# Nanobody designs against a bacterial Rrf2 family transcriptional regulator

The target was a bacterial Rrf2 family transcriptional regulator.

Target sequence: MSASSKLSNSVKALCFLAKHHPVPQNSACISMDTGINASKLRRHLSALAKAGILRTIQGAAGGFVLKKAPEDIHLQEIYCALEDRKAFHLDITTNPDNTVEETTIVNNYFLDLFTEIQVEIEDKMRTIKLSHIINHISDNKGV

Starting nanobody, numbered sequentially along the chain: QVQLQESGGGLVQPGGSLRLSCAASGTIIKNKAMGWYRQAPGKERELVASIYSEDIAFYAESVEGRFTISRDNVKNTLYLQMNSLKPEDTAMYYCRDSDRDSWGQGTQVTVSS

The two are predicted to dock like this:
């Protein structure tokens, strides 16, 4: 099981908001530019606002605006705000009272292993800033 | 070695304007995260504005609509145009190369009648 598209779609939206900062952008404008489904996008933007990455402006000319500078926005906090699925998902909801001891030991081994791997993934995400992604896009345009 | 030298500070009346400059050497500022920070007496250093590739910019809420960050890639110089200055803008202003975590020495801006 891999991570969903929530993270990459949200990064696309944040890059668009950075491009237009400080002008608020509503979800329809962001959806048109990014091609992301508007309903799905609204849920992501709302989660990012709740996490303090975005702020909202009320009214007809309102929308979303970055609250933090791109160099202060790390990929892990975007991931965390979206409450996205983990990289590995082990289904161990079978009845443990009826499970033989060896199966229980193996299940616990993989739970621990996947927890450790997830920590390493999130540690890598903490090293990646939105500003690096913005600059990377510019470096690769026009090929 | 990256060297950043700020200039353009001074004493100005409320409502006035100043333009700060930051001459960079030892690095090319094009398409880099560059920024202006300020520190008022007794306060922590705070971000004022940052600029990124393609002149994408971010502004602190307190300066939106009054300040404009820009750069001249030929002169390798970062600018901060400050309009409608208030006494609250009084601070030492610093230029920063965010990628290298390099700072200039600062230029004083004082807004007083």
């Amino acid at each position: 099981m891999s991570a969903s598209s929530k993270l990459s779609n949200s990064v696309k939206a944040l890059c668009f908001l950075a491009k237009h900062h400080p002008v608020p952008q509503n979800s329809a404008c962001i959806s048109m530019d990014t091609g992301i489904n508007a309903s799905k996008l609204r849920r992501h933007l709302s989660a990012l606002a709740k996490a303090g990455i975005l702020r909202t402006i009320q009214g007809a000319a309102g929308g979303f605006v970055l609250k933090k500078a791109p160099e202060d926005i790390h990929l892990q906090e975007i991931y965390c705000a979206l409450e996205d699925r983990k990289a590995f998902h082990l289904d161990i909801t079978t009845n443990p009272d009826n499970t033989v001891e060896e199966t229980t030991i193996v299940n616990n081994y993989f739970l621990d292993l996947f927890t450790e791997i997830q920590v390493e993934i999130e540690d890598k995400m903490r090293t990646i800033k939105l500003s690096h992604i913005i600059n990377h896009i510019s470096d690769n345009k026009g090929v | 070695q990256v060297q950043l030298q700020e200039s353009g500070g001074g004493l100005v009346q409320p409502g006035g304007s100043l333009r700060l400059s930051c001459a960079a050497s030892g690095t090319i500022i094009k398409n880099k995260a560059m920024g202006w920070y300020r520190q008022a007496p007794g306060k922590e250093r705070e971000l004022v504005a940052s600029i990124y590739s393609e002149d994408i910019a971010f502004y602190a809420e307190s300066v939106e609509g009054r300040f404009t960050i820009s750069r001249d890639n030929v002169k390798n110089t970062l600018y901060l145009q400050m309009n409608s200055l208030k006494p609250e803008d009084t601070a030492m202003y610093y230029c920063r190369d965010s990628d290298r975590d390099s700072w200039g020495q600062g230029t004083q801006v004082t807004v007083s009648s």

All structures and binding effects described here were computed rather than measured.

## I56L+F58L

Taken together, I56L+F58L appeared to strongly disfavor predicted binding relative to the starting nanobody, the initial template. In the binder's CDR2, Ile56 had rested against target Ala18 and Lys19, while Phe58 lay against target His21 and the stretch from Leu66 to Pro70. The variant could not be placed reliably. Both positions stayed hydrophobic, so shape probably mattered at one or both.

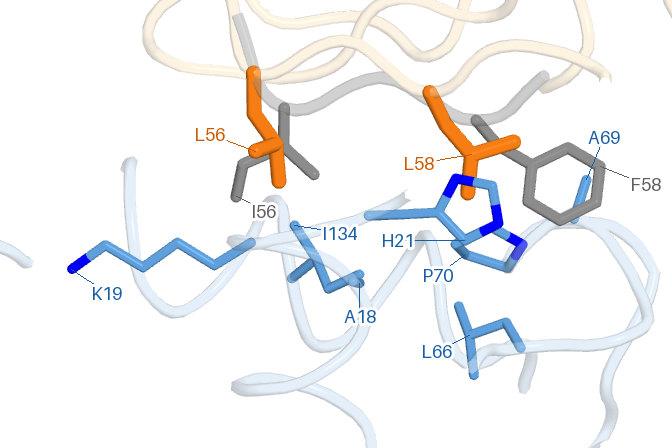
F58L and I56L near target Ala18, Lys19, His21 and Pro70, with old side chains gray, new ones orange and target residues blue. Each close-up shows one of several predicted models, with close polar atoms joined by dashes; the text follows the consensus of the predictions, so the two can differ.

## Y52D+Y59L

With Y52D+Y59L on the binder, predicted affinity fell sharply relative to the template. Binder Tyr52 had packed against target Pro70, Glu71 and Ser131 and hydrogen-bonded to Glu71, while binder Tyr59 touched target His21. No dependable complex emerged. Aspartate would remove the ring and bring a negative charge toward the target's glutamate, a plausible cause.

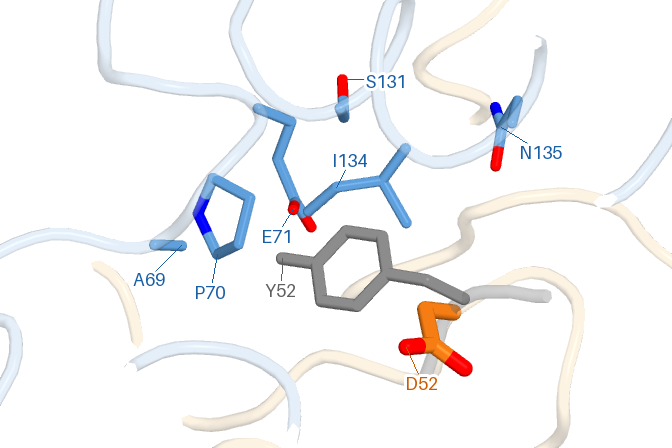
Y52D beside target Pro70, Glu71 and Ser131.

## N31H+S53G

The modelled interaction between the target and the N31H+S53G variant benefited, and this design became the template. In CDR1, Asn31 had only grazed the target, whereas His31 packed against target Ser138 and Asp139, hydrogen-bonded to Asp139 and used its backbone to bond to target Asn135. Binder Gly53 gave up serine's side-chain bonds to target Ile134 and Asn135 but kept a backbone bond to Asn135.

Elsewhere, binder Tyr37 and Ser98 gained hydrogen bonds to target Glu71. Binder Glu54 traded its packing and its salt bridge with target Lys141 for a backbone bond to target Ser138. Glycine may have let the loops settle against this helix, though neither replacement was tested alone.

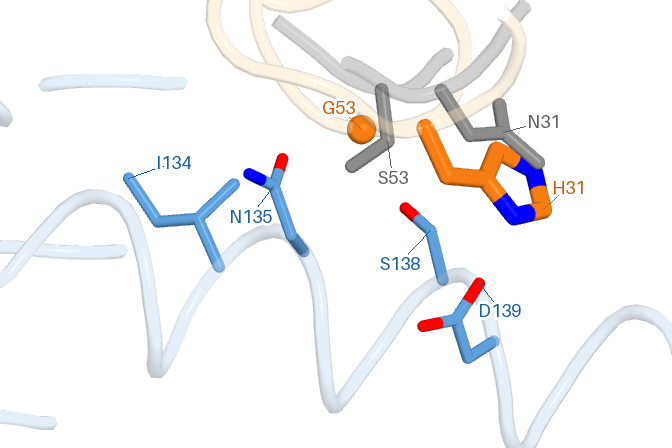
S53G and N31H beside target Ile134, Asn135, Ser138 and Asp139.

## E54Y+R96H

The E54Y+R96H variant was predicted to associate far less readily than the template. Binder Glu54 had bonded to target Ser138 through its backbone, and Arg96 in CDR3 had no lasting target contact. The variant had no convincing binding arrangement. Tyrosine's bulk or a disturbed CDR3 might have been responsible, but the old contacts did not explain so large a loss.

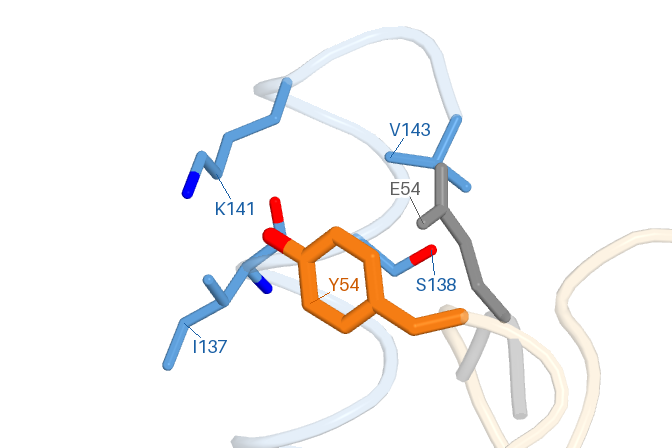
E54Y near target Ile137, Ser138, Lys141 and Val143.

## Y59F+D99S

The sequence containing Y59F+D99S was predicted to bind about as tightly as the template, which was retained. Binder Phe59 brushed target His21 and Pro22, much as tyrosine had brushed His21. Binder Ser99 lost aspartate's faint contact with target His132 and Asn135. Neither the tyrosine hydroxyl nor the aspartate charge seemed important.

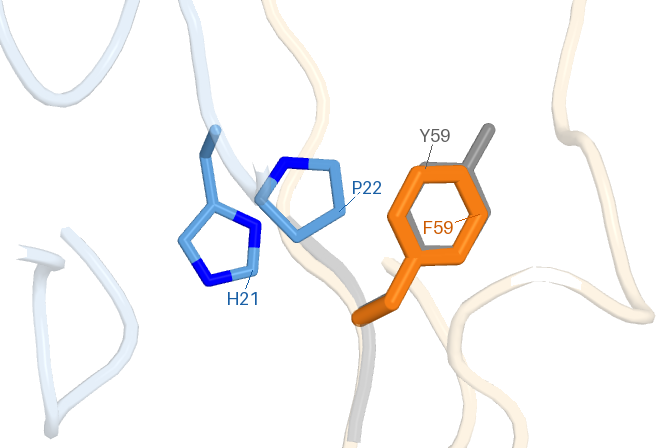
Y59F near target His21 and Pro22.

## A33T+A57T+Y59L

As a set, A33T+A57T+Y59L appeared to favor predicted binding, and all three were carried into the template. Where binder Ala33 had scarcely reached the target, Thr33 packed against target Glu71 and Ser131 and hydrogen-bonded to target Asn135. Threonine's methyl and hydroxyl seemed suited to this polar patch.

Binder Leu59 gained a backbone bond to target His21, while binder Thr57 stayed marginal. The bonds from binder Tyr37 and Ser98 to target Glu71 disappeared. No single replacement could be credited, but the tolerance of Leu59 pointed to Y52D as the earlier liability.

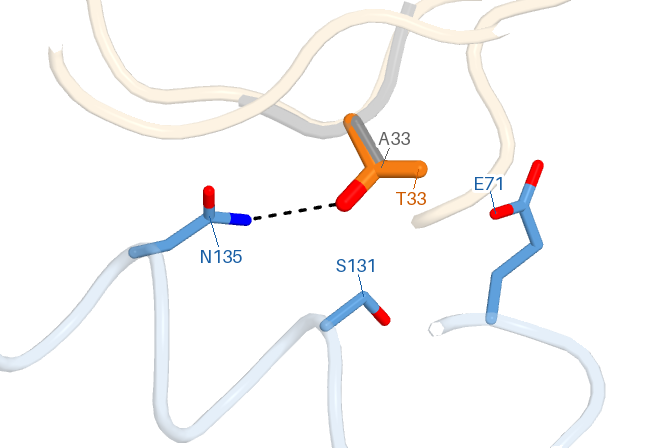
A33T beside target Glu71, Ser131 and Asn135.

## S50T+G53E+E54R

With S50T+G53E+E54R, computed affinity dropped far below the template's. Binder Thr50 kept serine's hydrogen bond to target Glu71, but binder Glu53 put a negative charge close to target Asp139. Binder Arg54 packed against target Ser138 without the former backbone bond, and binder His31 lost its bonds to target Asn135 and Asp139. Repulsion and added bulk may have pushed the loops off this helix.

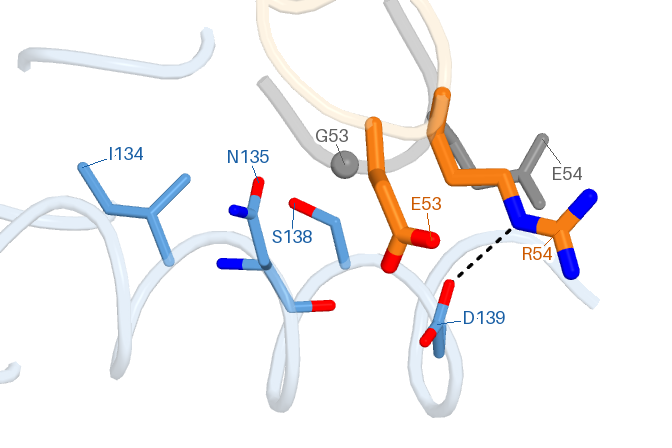
G53E and E54R near target Asn135, Ser138 and Asp139.

## I56T+T57V+F58P

The predicted interaction with the I56T+T57V+F58P variant suffered badly compared with the template, and no trustworthy pose was found. Binder Thr57 had been peripheral, but its neighbors Ile56 and Phe58 had covered the target around Ala18, His21 and Pro70. Threonine offers less nonpolar surface than isoleucine, and proline both removes the aromatic ring and constrains the backbone. Either could have undone that packing.

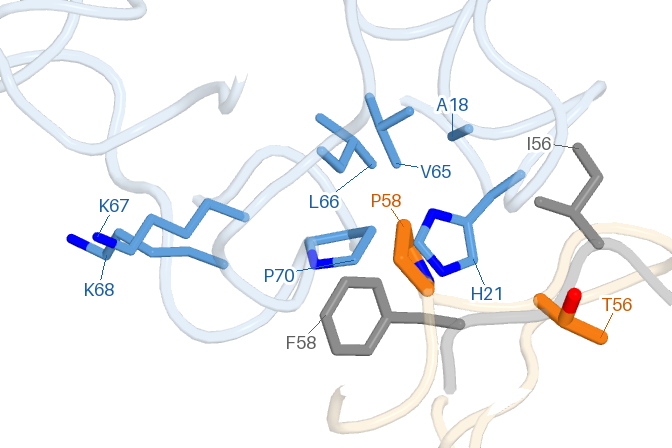
F58P and I56T laid onto the template's pose, near target Ala18, His21, Leu66 and Pro70.

## S50K+Y52G+I56A

The S50K+Y52G+I56A variant was expected to associate much less readily than the template. Binder Ser50 and Tyr52 had both hydrogen-bonded to target Glu71, and binder Ile56 had leaned on target Ala18 and Lys19. The new complex could not be modelled with confidence. Any attraction between lysine and the target's glutamate apparently failed to offset the packing that glycine and alanine removed.

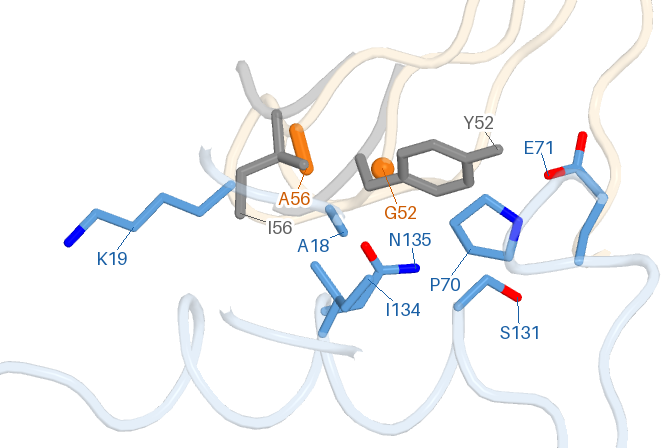
Y52G and I56A superimposed on the template's pose, near target Ala18, Lys19, Pro70 and Glu71.

## S50H+E54M

The sequence containing S50H+E54M was modelled as binding more loosely than the template. Binder Met54 kept the backbone bond to target Ser138 and added packing against target Ile137, Ser138 and Lys141, while CDR1 reached target Val143. However, binder His50 touched target Glu71 without serine's hydrogen bond, and binder Tyr52 switched its bond to that glutamate's backbone. Binder Leu59 also lost its bond to target His21. The added packing seemingly did not repay the disturbed polar contacts.

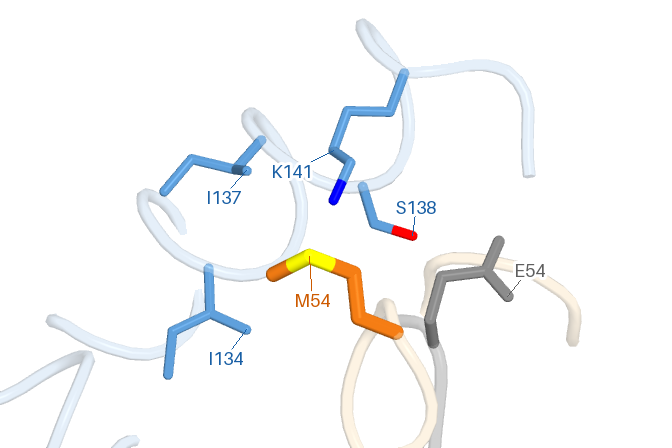
E54M beside target Ile134, Ile137, Ser138 and Lys141.

## Y52F+F58L

As a pair, Y52F+F58L appeared to disfavor predicted binding heavily against the template, leaving no reliable pose. Phenylalanine at binder position 52 lacked the hydroxyl that had bonded to target Glu71. Leucine at 58 lacked the flat ring that had met target His21 and Leu66 through Pro70. Both replacements were conservative, and their effects could not be separated.

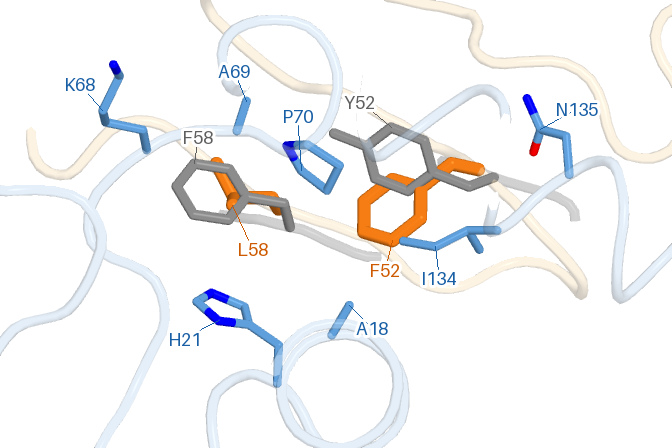
F58L and Y52F near target His21, Ala69, Pro70 and Ile134.

## H31K+G53A+F58P

With H31K+G53A+F58P on the binder, expected affinity decreased steeply from the template's, and the binder's placement became uncertain. Losing the broad packing of binder Phe58 was again a likely cause. Removing binder His31 from target Asp139, or adding a methyl at binder position 53 beside target Asn135, could also have contributed.

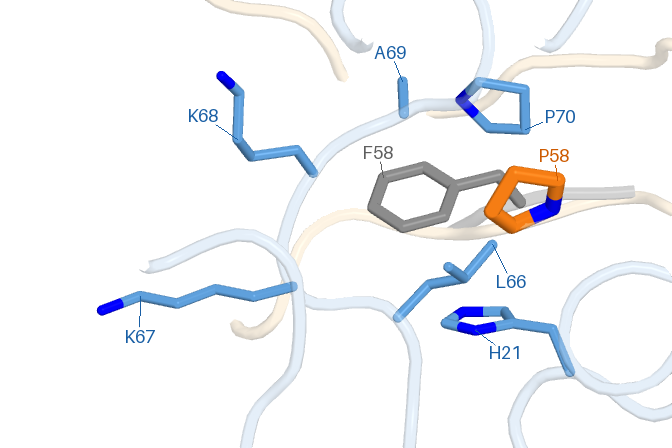
F58P overlaid on the template's pose, near target His21 and Leu66 through Pro70.

## H31N+K32N

The computed interaction was essentially unaffected by H31N+K32N, so the template stood. Like histidine, binder Asn31 hydrogen-bonded to target Asp139 and, through its backbone, to target Asn135. Both side chains can donate a hydrogen bond, which probably made them interchangeable. Binder position 32 only skimmed target Asn135 before and after.

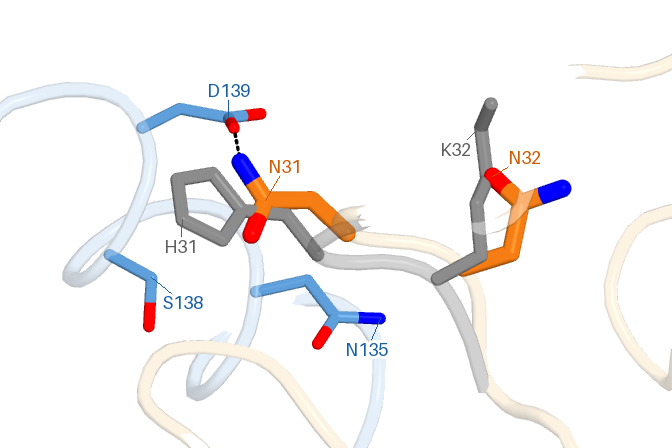
H31N and K32N near target Asn135, Ser138 and Asp139.

## T33S+F58Y

The T33S+F58Y variant was predicted to associate about as readily as the template and was not adopted. Binder Ser33 kept the hydrogen bond to target Asn135 but lost threonine's packing. Binder Tyr58 preserved most of the ring's contacts and bonded to the backbone of target Lys67, suggesting that another aromatic residue could serve there. Target Glu71 lost its bond to binder Ser50 but gained bonds to binder Tyr37 and Ser98 and a salt bridge with binder Arg96.

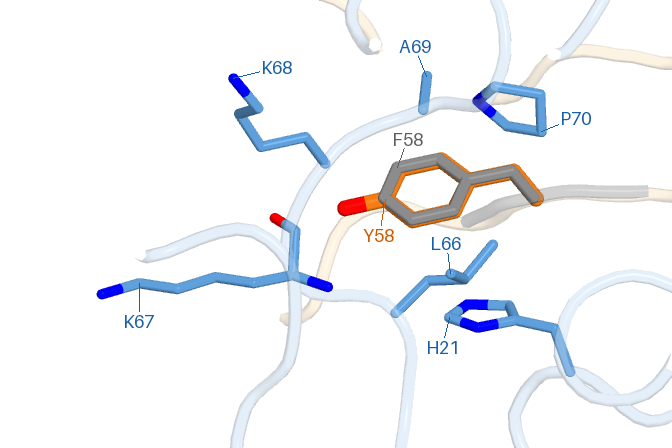
F58Y beside target His21 and Leu66 through Pro70.

## S50I+G53L

The sequence containing S50I+G53L was predicted to bind far more loosely than the template, in a shifted pose. Binder Ile50 met target Ala69 instead of bonding to Glu71, and binder Leu53 met target Ile134 instead of bonding to Asn135. Binder Tyr52 gained contact with target Ala18 and binder Arg96 paired with target Glu71, but binder His31 lost its hydrogen bonds. The larger hydrophobic side chains probably did not fit the original arrangement.

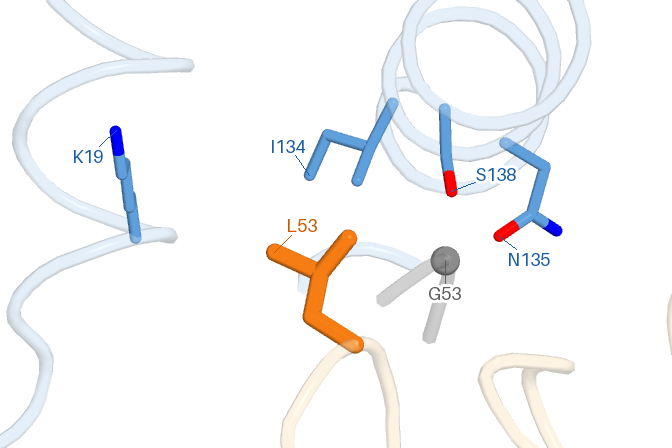
G53L near target Lys19, Ile134, Asn135 and Ser138.

## Y52T+L59P+S98R

In combination, Y52T+L59P+S98R appeared to greatly disfavor modelled binding relative to the template, and no credible complex resulted. Threonine was probably too short to reproduce binder Tyr52's contacts with target Pro70, Glu71 and Ser131. Proline, which lacks an amide hydrogen, could have disrupted binder Leu59's backbone bond to target His21. Binder Ser98 had only grazed target Glu71, and arginine's effect there remained unclear.

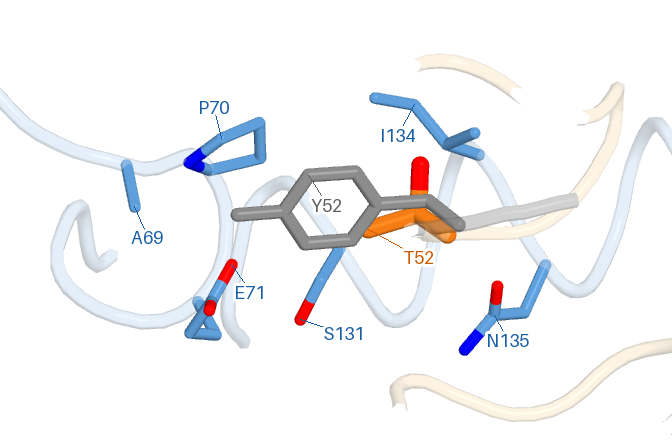
Y52T beside target Pro70, Glu71 and Ser131.

## S50G+S98H

With S50G+S98H, predicted affinity roughly matched that of the template, which was kept. Binder Gly50 lost the hydrogen bond to target Glu71, while binder His98 packed against that glutamate where serine had hardly reached it. Either the bond was dispensable or the new packing compensated.

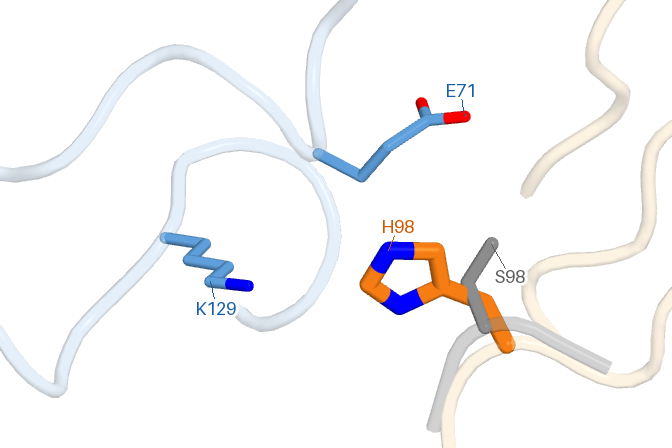
S98H near target Glu71 and Lys129.

## H31N+E54G

The predicted interaction benefited from H31N+E54G, and this design replaced the template. Binder Asn31 retained the hydrogen bond to target Asp139, though not histidine's other contacts. Binder Gly54 kept the backbone bond to target Ser138, and neighboring Gly53 gained one to the same residue. Since H31N had been neutral alongside K32N, glycine's flexibility was the likelier contributor, although E54G was never isolated.

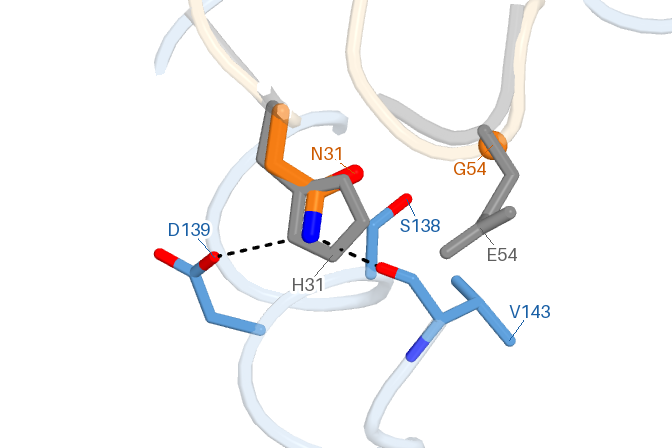
H31N and E54G near target Ser138, Asp139 and Val143.

## A33T+S53G+E54G+A57T+Y59L

The best design overall carried A33T+S53G+E54G+A57T+Y59L, with position 31 restored to asparagine. Its predicted binding was far better than the starting nanobody's, and its interface was modelled with confidence.

Final sequence: QVQLQESGGGLVQPGGSLRLSCAASGTIIKNKTMGWYRQAPGKERELVASIYGGDITFLAESVEGRFTISRDNVKNTLYLQMNSLKPEDTAMYYCRDSDRDSWGQGTQVTVSS

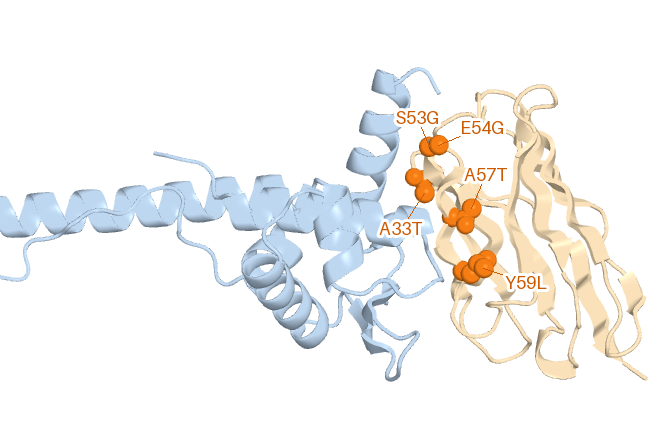
The whole final complex, with the target pale blue, the binder pale orange and side chains that differ from the start as orange spheres.

## What the predictions favored

The predictions favored a CDR2 core of Tyr52 against target Pro70 and Glu71, Ile56 against target Ala18, Lys19 and Ile134, and phenylalanine or tyrosine at 58 against target His21 and Leu66 through Pro70. Every design lacking one of these fared much worse, although each carried other replacements too.

Along the target helix bearing Asn135, Ser138 and Asp139, the models preferred glycines at binder positions 53 and 54, threonine or serine at 33, and asparagine or histidine at 31. Binder position 50 suited serine or glycine, and Leu59 held target His21 through its backbone. Framework Glu61 and Glu64 formed salt bridges with target Arg55 but were never varied.

The predictions argued against losing the aromatic rings at binder positions 52 and 58, placing proline at 58 or 59, adding bulk at 50, 53 or 54, and bringing acidic side chains near target Glu71 or Asp139.